Mutating a minibinder against a lipocalin-like protein

The target is a lipocalin-like domain-containing protein from Pseudomonadota.

Target sequence: MFFNTKPNPANFSRTLVGEWHADTLSGDVRGEITAIFNTDGSYMTRNQMEIRGVPADPVTQTGRYRVEAVDKHRFKLFTIDENGQPLSTTVRSFVDRNTMLNEVGRITFKRVEQAQQPLF

Starting binder sequence: MSRLDELEEELEELERAMLEQMESASEATAKQLRKLYGAAKDALKEFKKLKKRADDFDDDDVDFDDDIFELVFNAYALLYRMYQAIVEDDDEQ

Predicted complex (target, then binder):
Amino acid sequence: MFFNTKPNPANFSRTLVGEWHADTLSGDVRGEITAIFNTDGSYMTRNQMEIRGVPADPVTQTGRYRVEAVDKHRFKLFTIDENGQPLSTTVRSFVDRNTMLNEVGRITFKRVEQAQQPLF
Amino acid sequence: MSRLDELEEELEELERAMLEQMESASEATAKQLRKLYGAAKDALKEFKKLKKRADDFDDDDVDFDDDIFELVFNAYALLYRMYQAIVEDDDEQ
């Protein structure tokens, strides 16, 4: 009912709002992605890599996003940079409200329970 | 050639360079390179899986994933810098 609504096409955009974290692990090569989607249509991602404990400089991307349902479980996520140039189109799905899959890269994002999610 | 194809090629060249250097390097340097080579192989293996999945995806307007490219490019850049540090600091002399 209230907190038990499963993600569906009518709420994909609302469900996406918040902060997400993904770990990609491959032996000595580790990557982390933080993604934040705001209600005003803005987003930020931060990619950080480390190899054998040595970190690379993080890479941050900001811009705007848009969601378009594909079917009952999947949606396209369109991202656009600060200059209005298209950045990417990926296919995502929600396993549940706290778990999102990037279907193209098979990257699993977990919702970060934060002190202050953007309202709502 | 796509950006993903180019990056795969760069990773493969770096892997080969590590193998070549291990043959001529001191025993201590070769040991360090062997560990880095293992990390490079792991990164390339993951990249090939991601690239194949992206190539196999059934949607014509999904032909680039910034998450994939950024992760793999950052891995390549870091591997390259670590490789240079091992080889050039040891002794080119």

All structures and binding outcomes here are predictions from computer-generated interfaces, and none has been measured.

Round 1 makes K35Q in the binder's second helix, and predicted binding improves over the starting design. K35 lies against the target's R52, putting positive charges side by side, whereas the neutral glutamine only grazes that arginine. Relief of the repulsion is the likely benefit. The mutant becomes the template, the best design so far, on which the next mutation is made and against which it is judged.

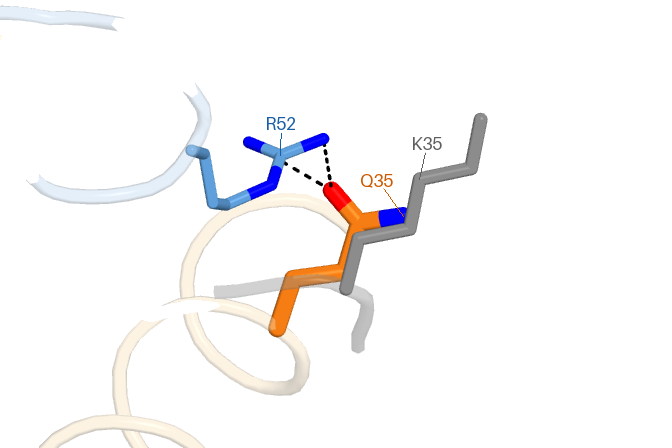
K35Q beside the target's R52, with the old side chain in gray, the new one in orange and target residues in blue. Only one of the repeated predictions is pictured each time, with dashes for its possible hydrogen bonds; the text goes by what most predictions agree on, which may be fewer bonds.

Round 2 tries I68P, and the computed outcome is a large loss. I68, early in the third helix, rests against the target's G105. With proline there, the model cannot place the binder reliably. Proline removes a backbone NH and much of the hydrophobic side chain, so both the helix and its fit may suffer.

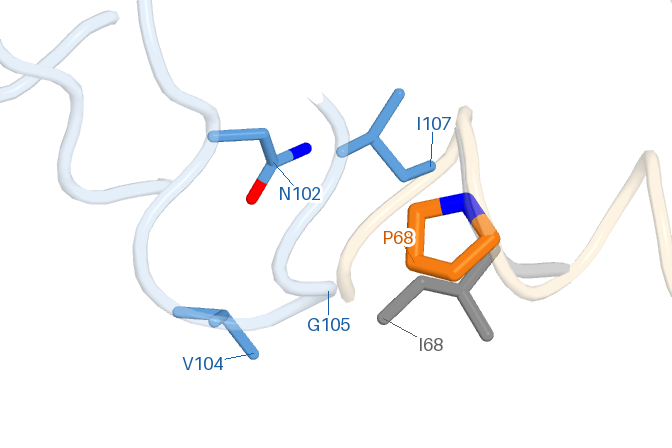
I68P with target residues N102, V104, G105 and I107.

In round 3, L50Y presumably leaves the binder on par with the template. The second-helix leucine hardly reaches the target's G105, while tyrosine covers both V104 and G105. The binder's R53 gains a hydrogen bond to the V104 backbone, but its D65 loses touch with that valine. The ring fits without a clear advantage and is not kept.

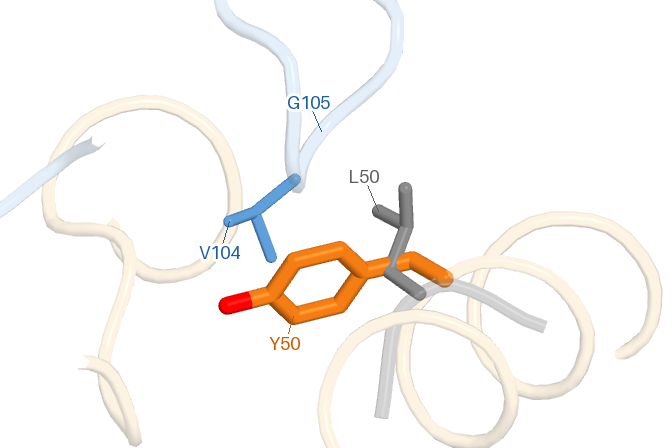
L50Y with target residues V104 and G105.

Round 4 pairs D63P with D66E, and the modelled mutant looks like a step backward. Position 63, in the loop before the third helix, only brushes the target's T89 as either residue. At the start of that helix, E66 keeps the aspartate's hydrogen bond to the target's S88 but loses its close packing. The longer side chain may fit less well, though the two mutations are not separated here.

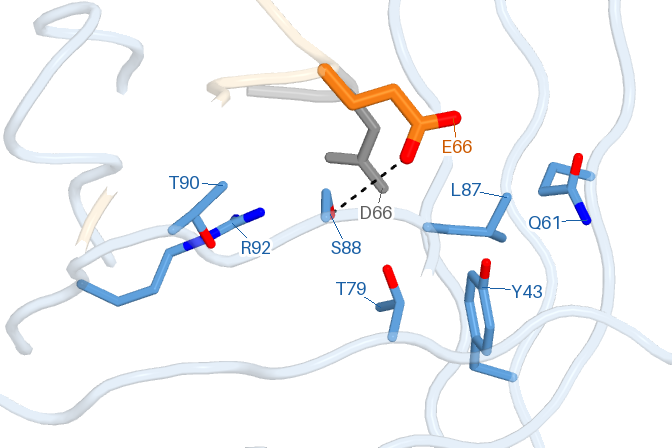
D66E with the target surface around L87, S88, T90 and R92.

With N74M in round 5, predicted binding improves over the template. The asparagine in the third helix already touches the target's M49 and V59, and methionine keeps these while extending to N47 and Q48. A long, flexible, nonpolar side chain probably covers this strand surface better and avoids the cost of burying an amide. M74 joins the template.

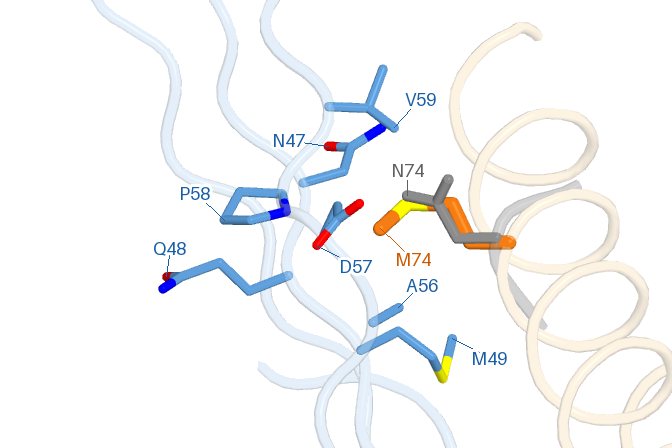
N74M with target residues N47, Q48, M49 and V59.

Round 6 tests D63P alone, and the computed outcome is a wash. In the current template, D63 hydrogen-bonds to the backbone of the target's T89, which proline merely skims. Either that bond is worth little or a stiffer loop makes up for it. The template stays as it is.

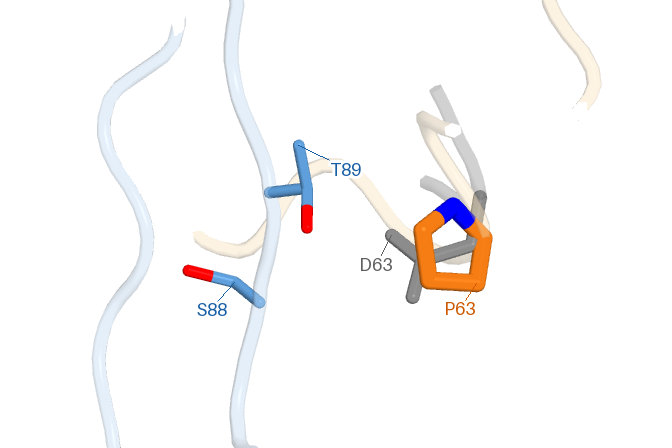
D63P with target residues S88 and T89.

Round 7 combines D63L, A75G and L78I, which presumably make the binder inferior to the template. L63 exchanges the hydrogen bond to the target's T89 for a nonpolar contact. In the third helix, G75 largely gives up the alanine's contact with the target's M49. I78 adds M49 and P55 to the leucine's partners, but the binder's M82 comes away from the target's I51. Glycine could loosen the helix, although no single mutation can be blamed.

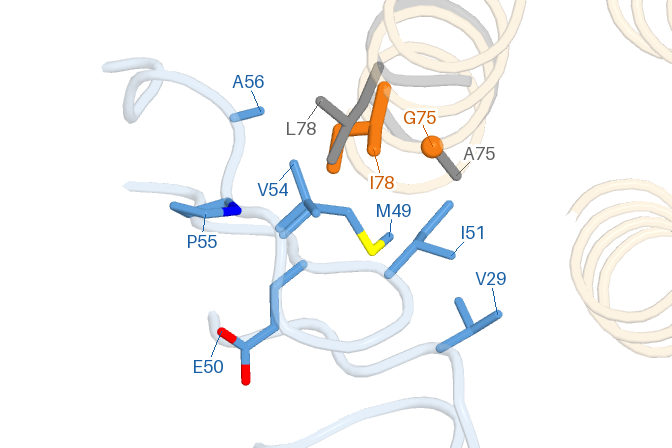
L78I and A75G with target residues M49, E50, I51, V54, P55 and A56.

Round 8 brings A54K, D63N and D65F, and the modelled mutant looks like a long step backward. Position 54 stays marginal to the target's V104, and N63 lies against S88 instead of bonding to T89. The loop residue D65 had hydrogen-bonded to the target's N102 and G105 backbone, which phenylalanine cannot do, and the ring only grazes L87 and S88. The binder's D67 also loses its salt bridge to the target's R92. Disruption of this polar network is a plausible cause.

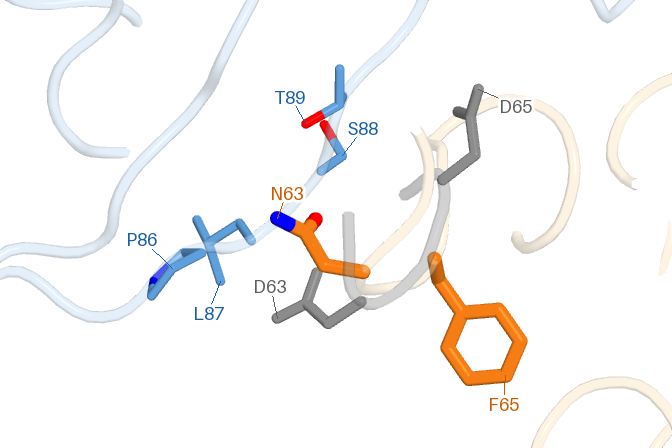
D63N and D65F near target residues L87, S88 and T89, with the old binder laid onto the new pose.

In round 9, with L50Y and D63P together, predicted binding deteriorates sharply. The template has L50 just reaching the target's G105 and D63 bonded to T89, but the mutant gives no trustworthy binding pose to compare. Each mutation was about neutral alone, and the contacts do not explain the combined result.

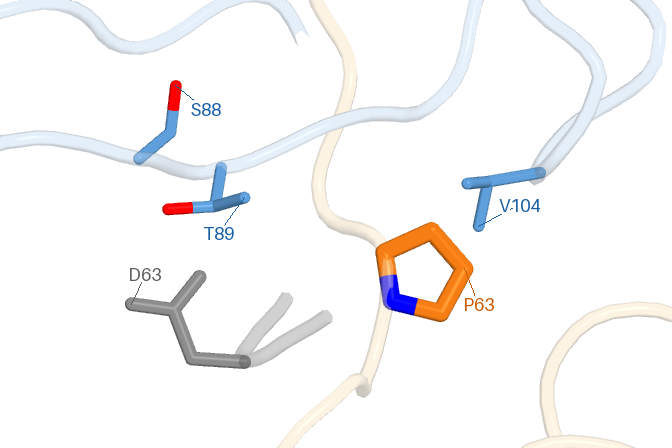
D63P near target residues S88, T89 and V104, with the mutant laid onto the earlier design's pose.

Round 10 makes S24R, K31R and L50Y, and the computed outcome is a gain. Binder positions 24 and 31, in the first and second helices, make no lasting target contact before or after. Y50 settles against the target's V104, and an unfavorable approach between the binder's D42 and the target's D28 disappears. Since L50Y alone was neutral on an earlier template, I cannot credit the tyrosine by itself. All three are carried forward.

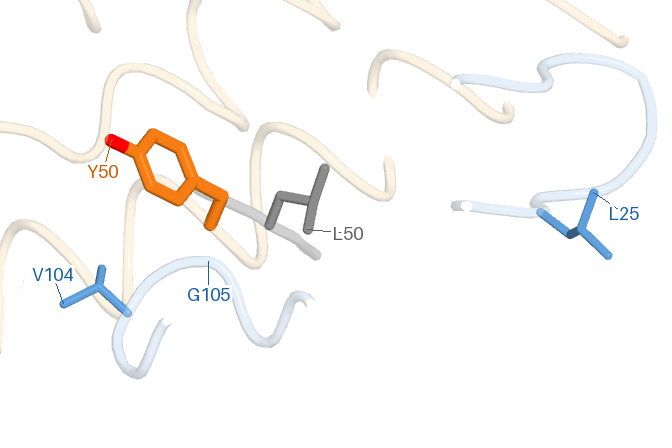
L50Y with target residues L25, V104 and G105.

In round 11, R53I and D65Q presumably make the binder far inferior to the template. R53, in the second helix, hydrogen-bonds to the target's V104 backbone and lies along R106 despite their like charges. D65 bonds to the target's N102 and G105. The mutant has no dependable placement, perhaps because polar anchors on the same target turn are altered together. D65 has now been replaced in two heavy predicted losses, but never alone.

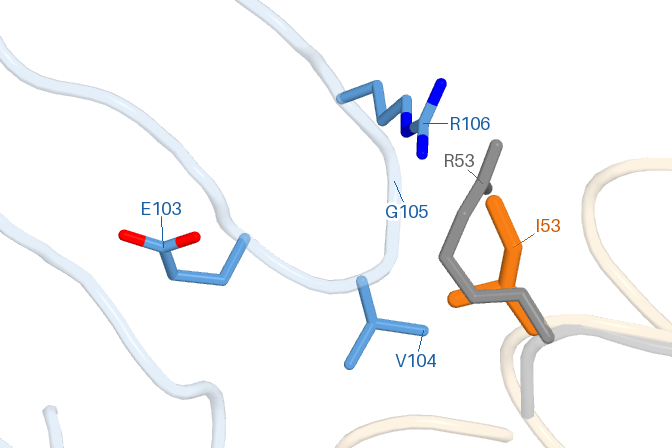
R53I near target residues E103, V104, G105 and R106, with the mutant laid onto the earlier design's pose.

Round 12 tries A39G with E70K, and the modelled mutant looks like a major setback. A39, in the second helix, lightly touches the target's D28, V29 and I51, while glycine grazes only V29. In the third helix, K70 moves against the target's N47, which the binder's L71 no longer contacts. These modest changes hardly explain so large a drop, though a helix weakened by glycine or the charge reversal might contribute.

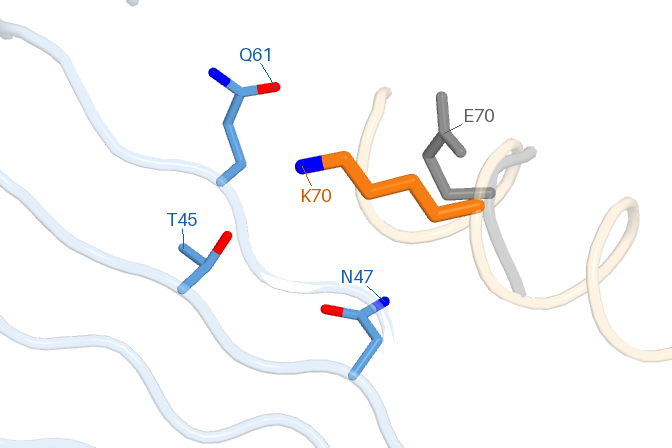
E70K with target residues T45, N47 and Q61.

With L71M in round 13, predicted binding holds steady. Both side chains reach from the third helix to the target's I33, N47 and M49, with methionine trading T24 for G31. This patch seems to accept either hydrophobic residue of about this size. The template retains leucine.

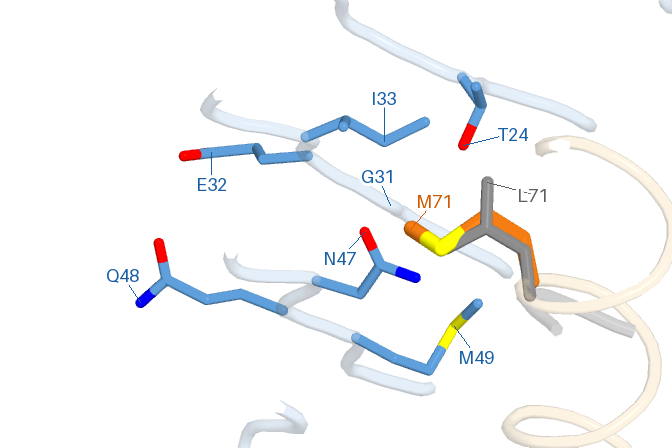
L71M with target residues T24, G31, I33, N47 and M49.

Round 14 makes R81Q, and the computed outcome is a large loss. R81, late in the third helix, donates a hydrogen bond to the backbone of the target's P55, while the shorter glutamine finds no stable partner. The binder's D42 also returns to the vicinity of the target's D28. Arginine's reach may help secure this end of the helix.

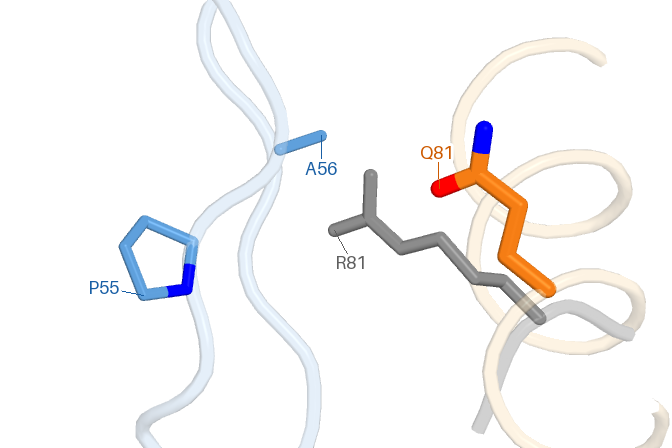
R81Q with target residues P55 and A56.

In round 15, Q32E and D63P presumably make the binder superior to the template. Position 32, in the second helix, stays clear of the target. D63 now only skirts the target's L87, S88 and T89, so proline has no hydrogen bond to sacrifice, and its ring sits against T89. The binder's Y50 also picks up the target's G105. Both mutations are kept. The credit cannot be divided, and the presence here of both Y50 and P63, as in round 9, shows how much background matters.

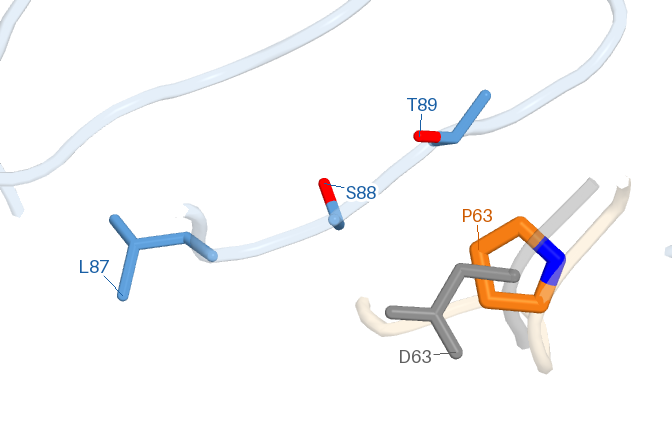
D63P with target residues L87, S88 and T89.

Round 16 combines Q35K, A39I and D58A, and the modelled mutant looks like a big step backward. Q35 hydrogen-bonds to the target's R52 in this template, and lysine replaces that bond with charge repulsion. The bulkier I39 presses against the target's I51 and R52, while loop position 58 remains out of contact. The binder shifts, its E46 and D67 leaving the target's L25 and I107 respectively. The lysine's likely cost agrees with round 1, but crowding by I39 may contribute too.

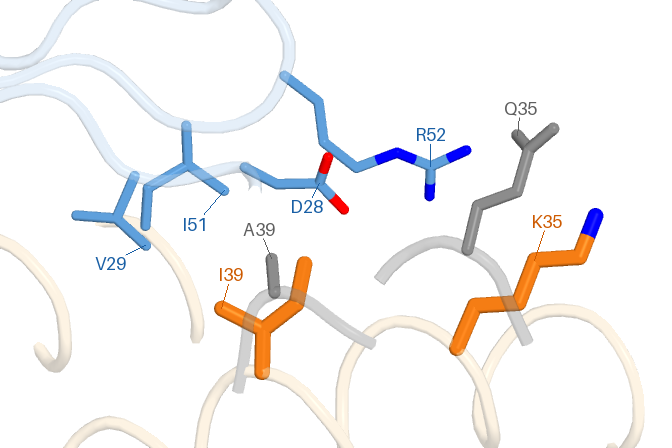
A39I and Q35K with target residues D28, V29, I51 and R52.

The best design overall comes from round 15 and carries S24R, K31R, Q32E, K35Q, L50Y, D63P and N74M. It has a confidently modelled interface and is predicted to bind far better than the starting design.

Final binder sequence: MSRLDELEEELEELERAMLEQMERASEATARELRQLYGAAKDALKEFKKYKKRADDFDDDDVPFDDDIFELVFMAYALLYRMYQAIVEDDDEQ

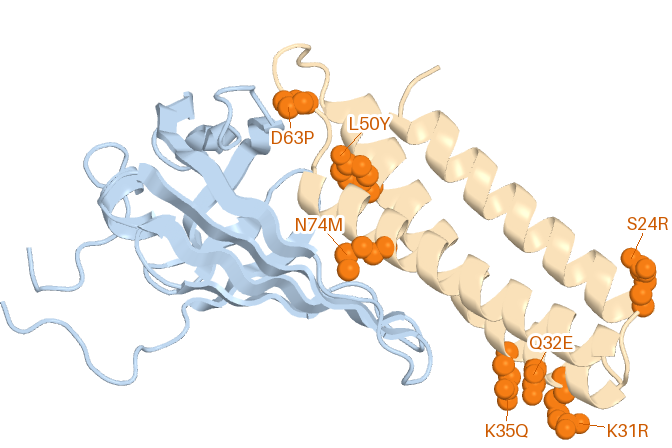
The final complex, with the target in pale blue, the binder in pale orange and side chains that differ from the start as orange spheres.

The predictions favor a hydrophobic third-helix face laid across the target's strands. The binder's I68 meets the target's G105 and I107, leucine or methionine at 71 covers I33, N47 and M49, and methionine at 74 extends from N47 to V59. The binder's A75, L78, L79 and M82 continue that face over the target's M49, I51 and V54.

Around it, the models favor neutral glutamine at binder position 35 beside the target's R52, and arginine at 81, which can reach the P55 backbone. The binder's D67, never mutated, pairs with the target's R92 and N102. Keeping R53 and D65 near the target's V104 and G105 looks prudent, although that evidence comes from combined mutations. Tyrosine at 50 and proline at 63 fit well only in some backgrounds. The predictions argue against lysine at 35, proline at 68 and glutamine at 81, and, less certainly, against glycine in the contacting helices.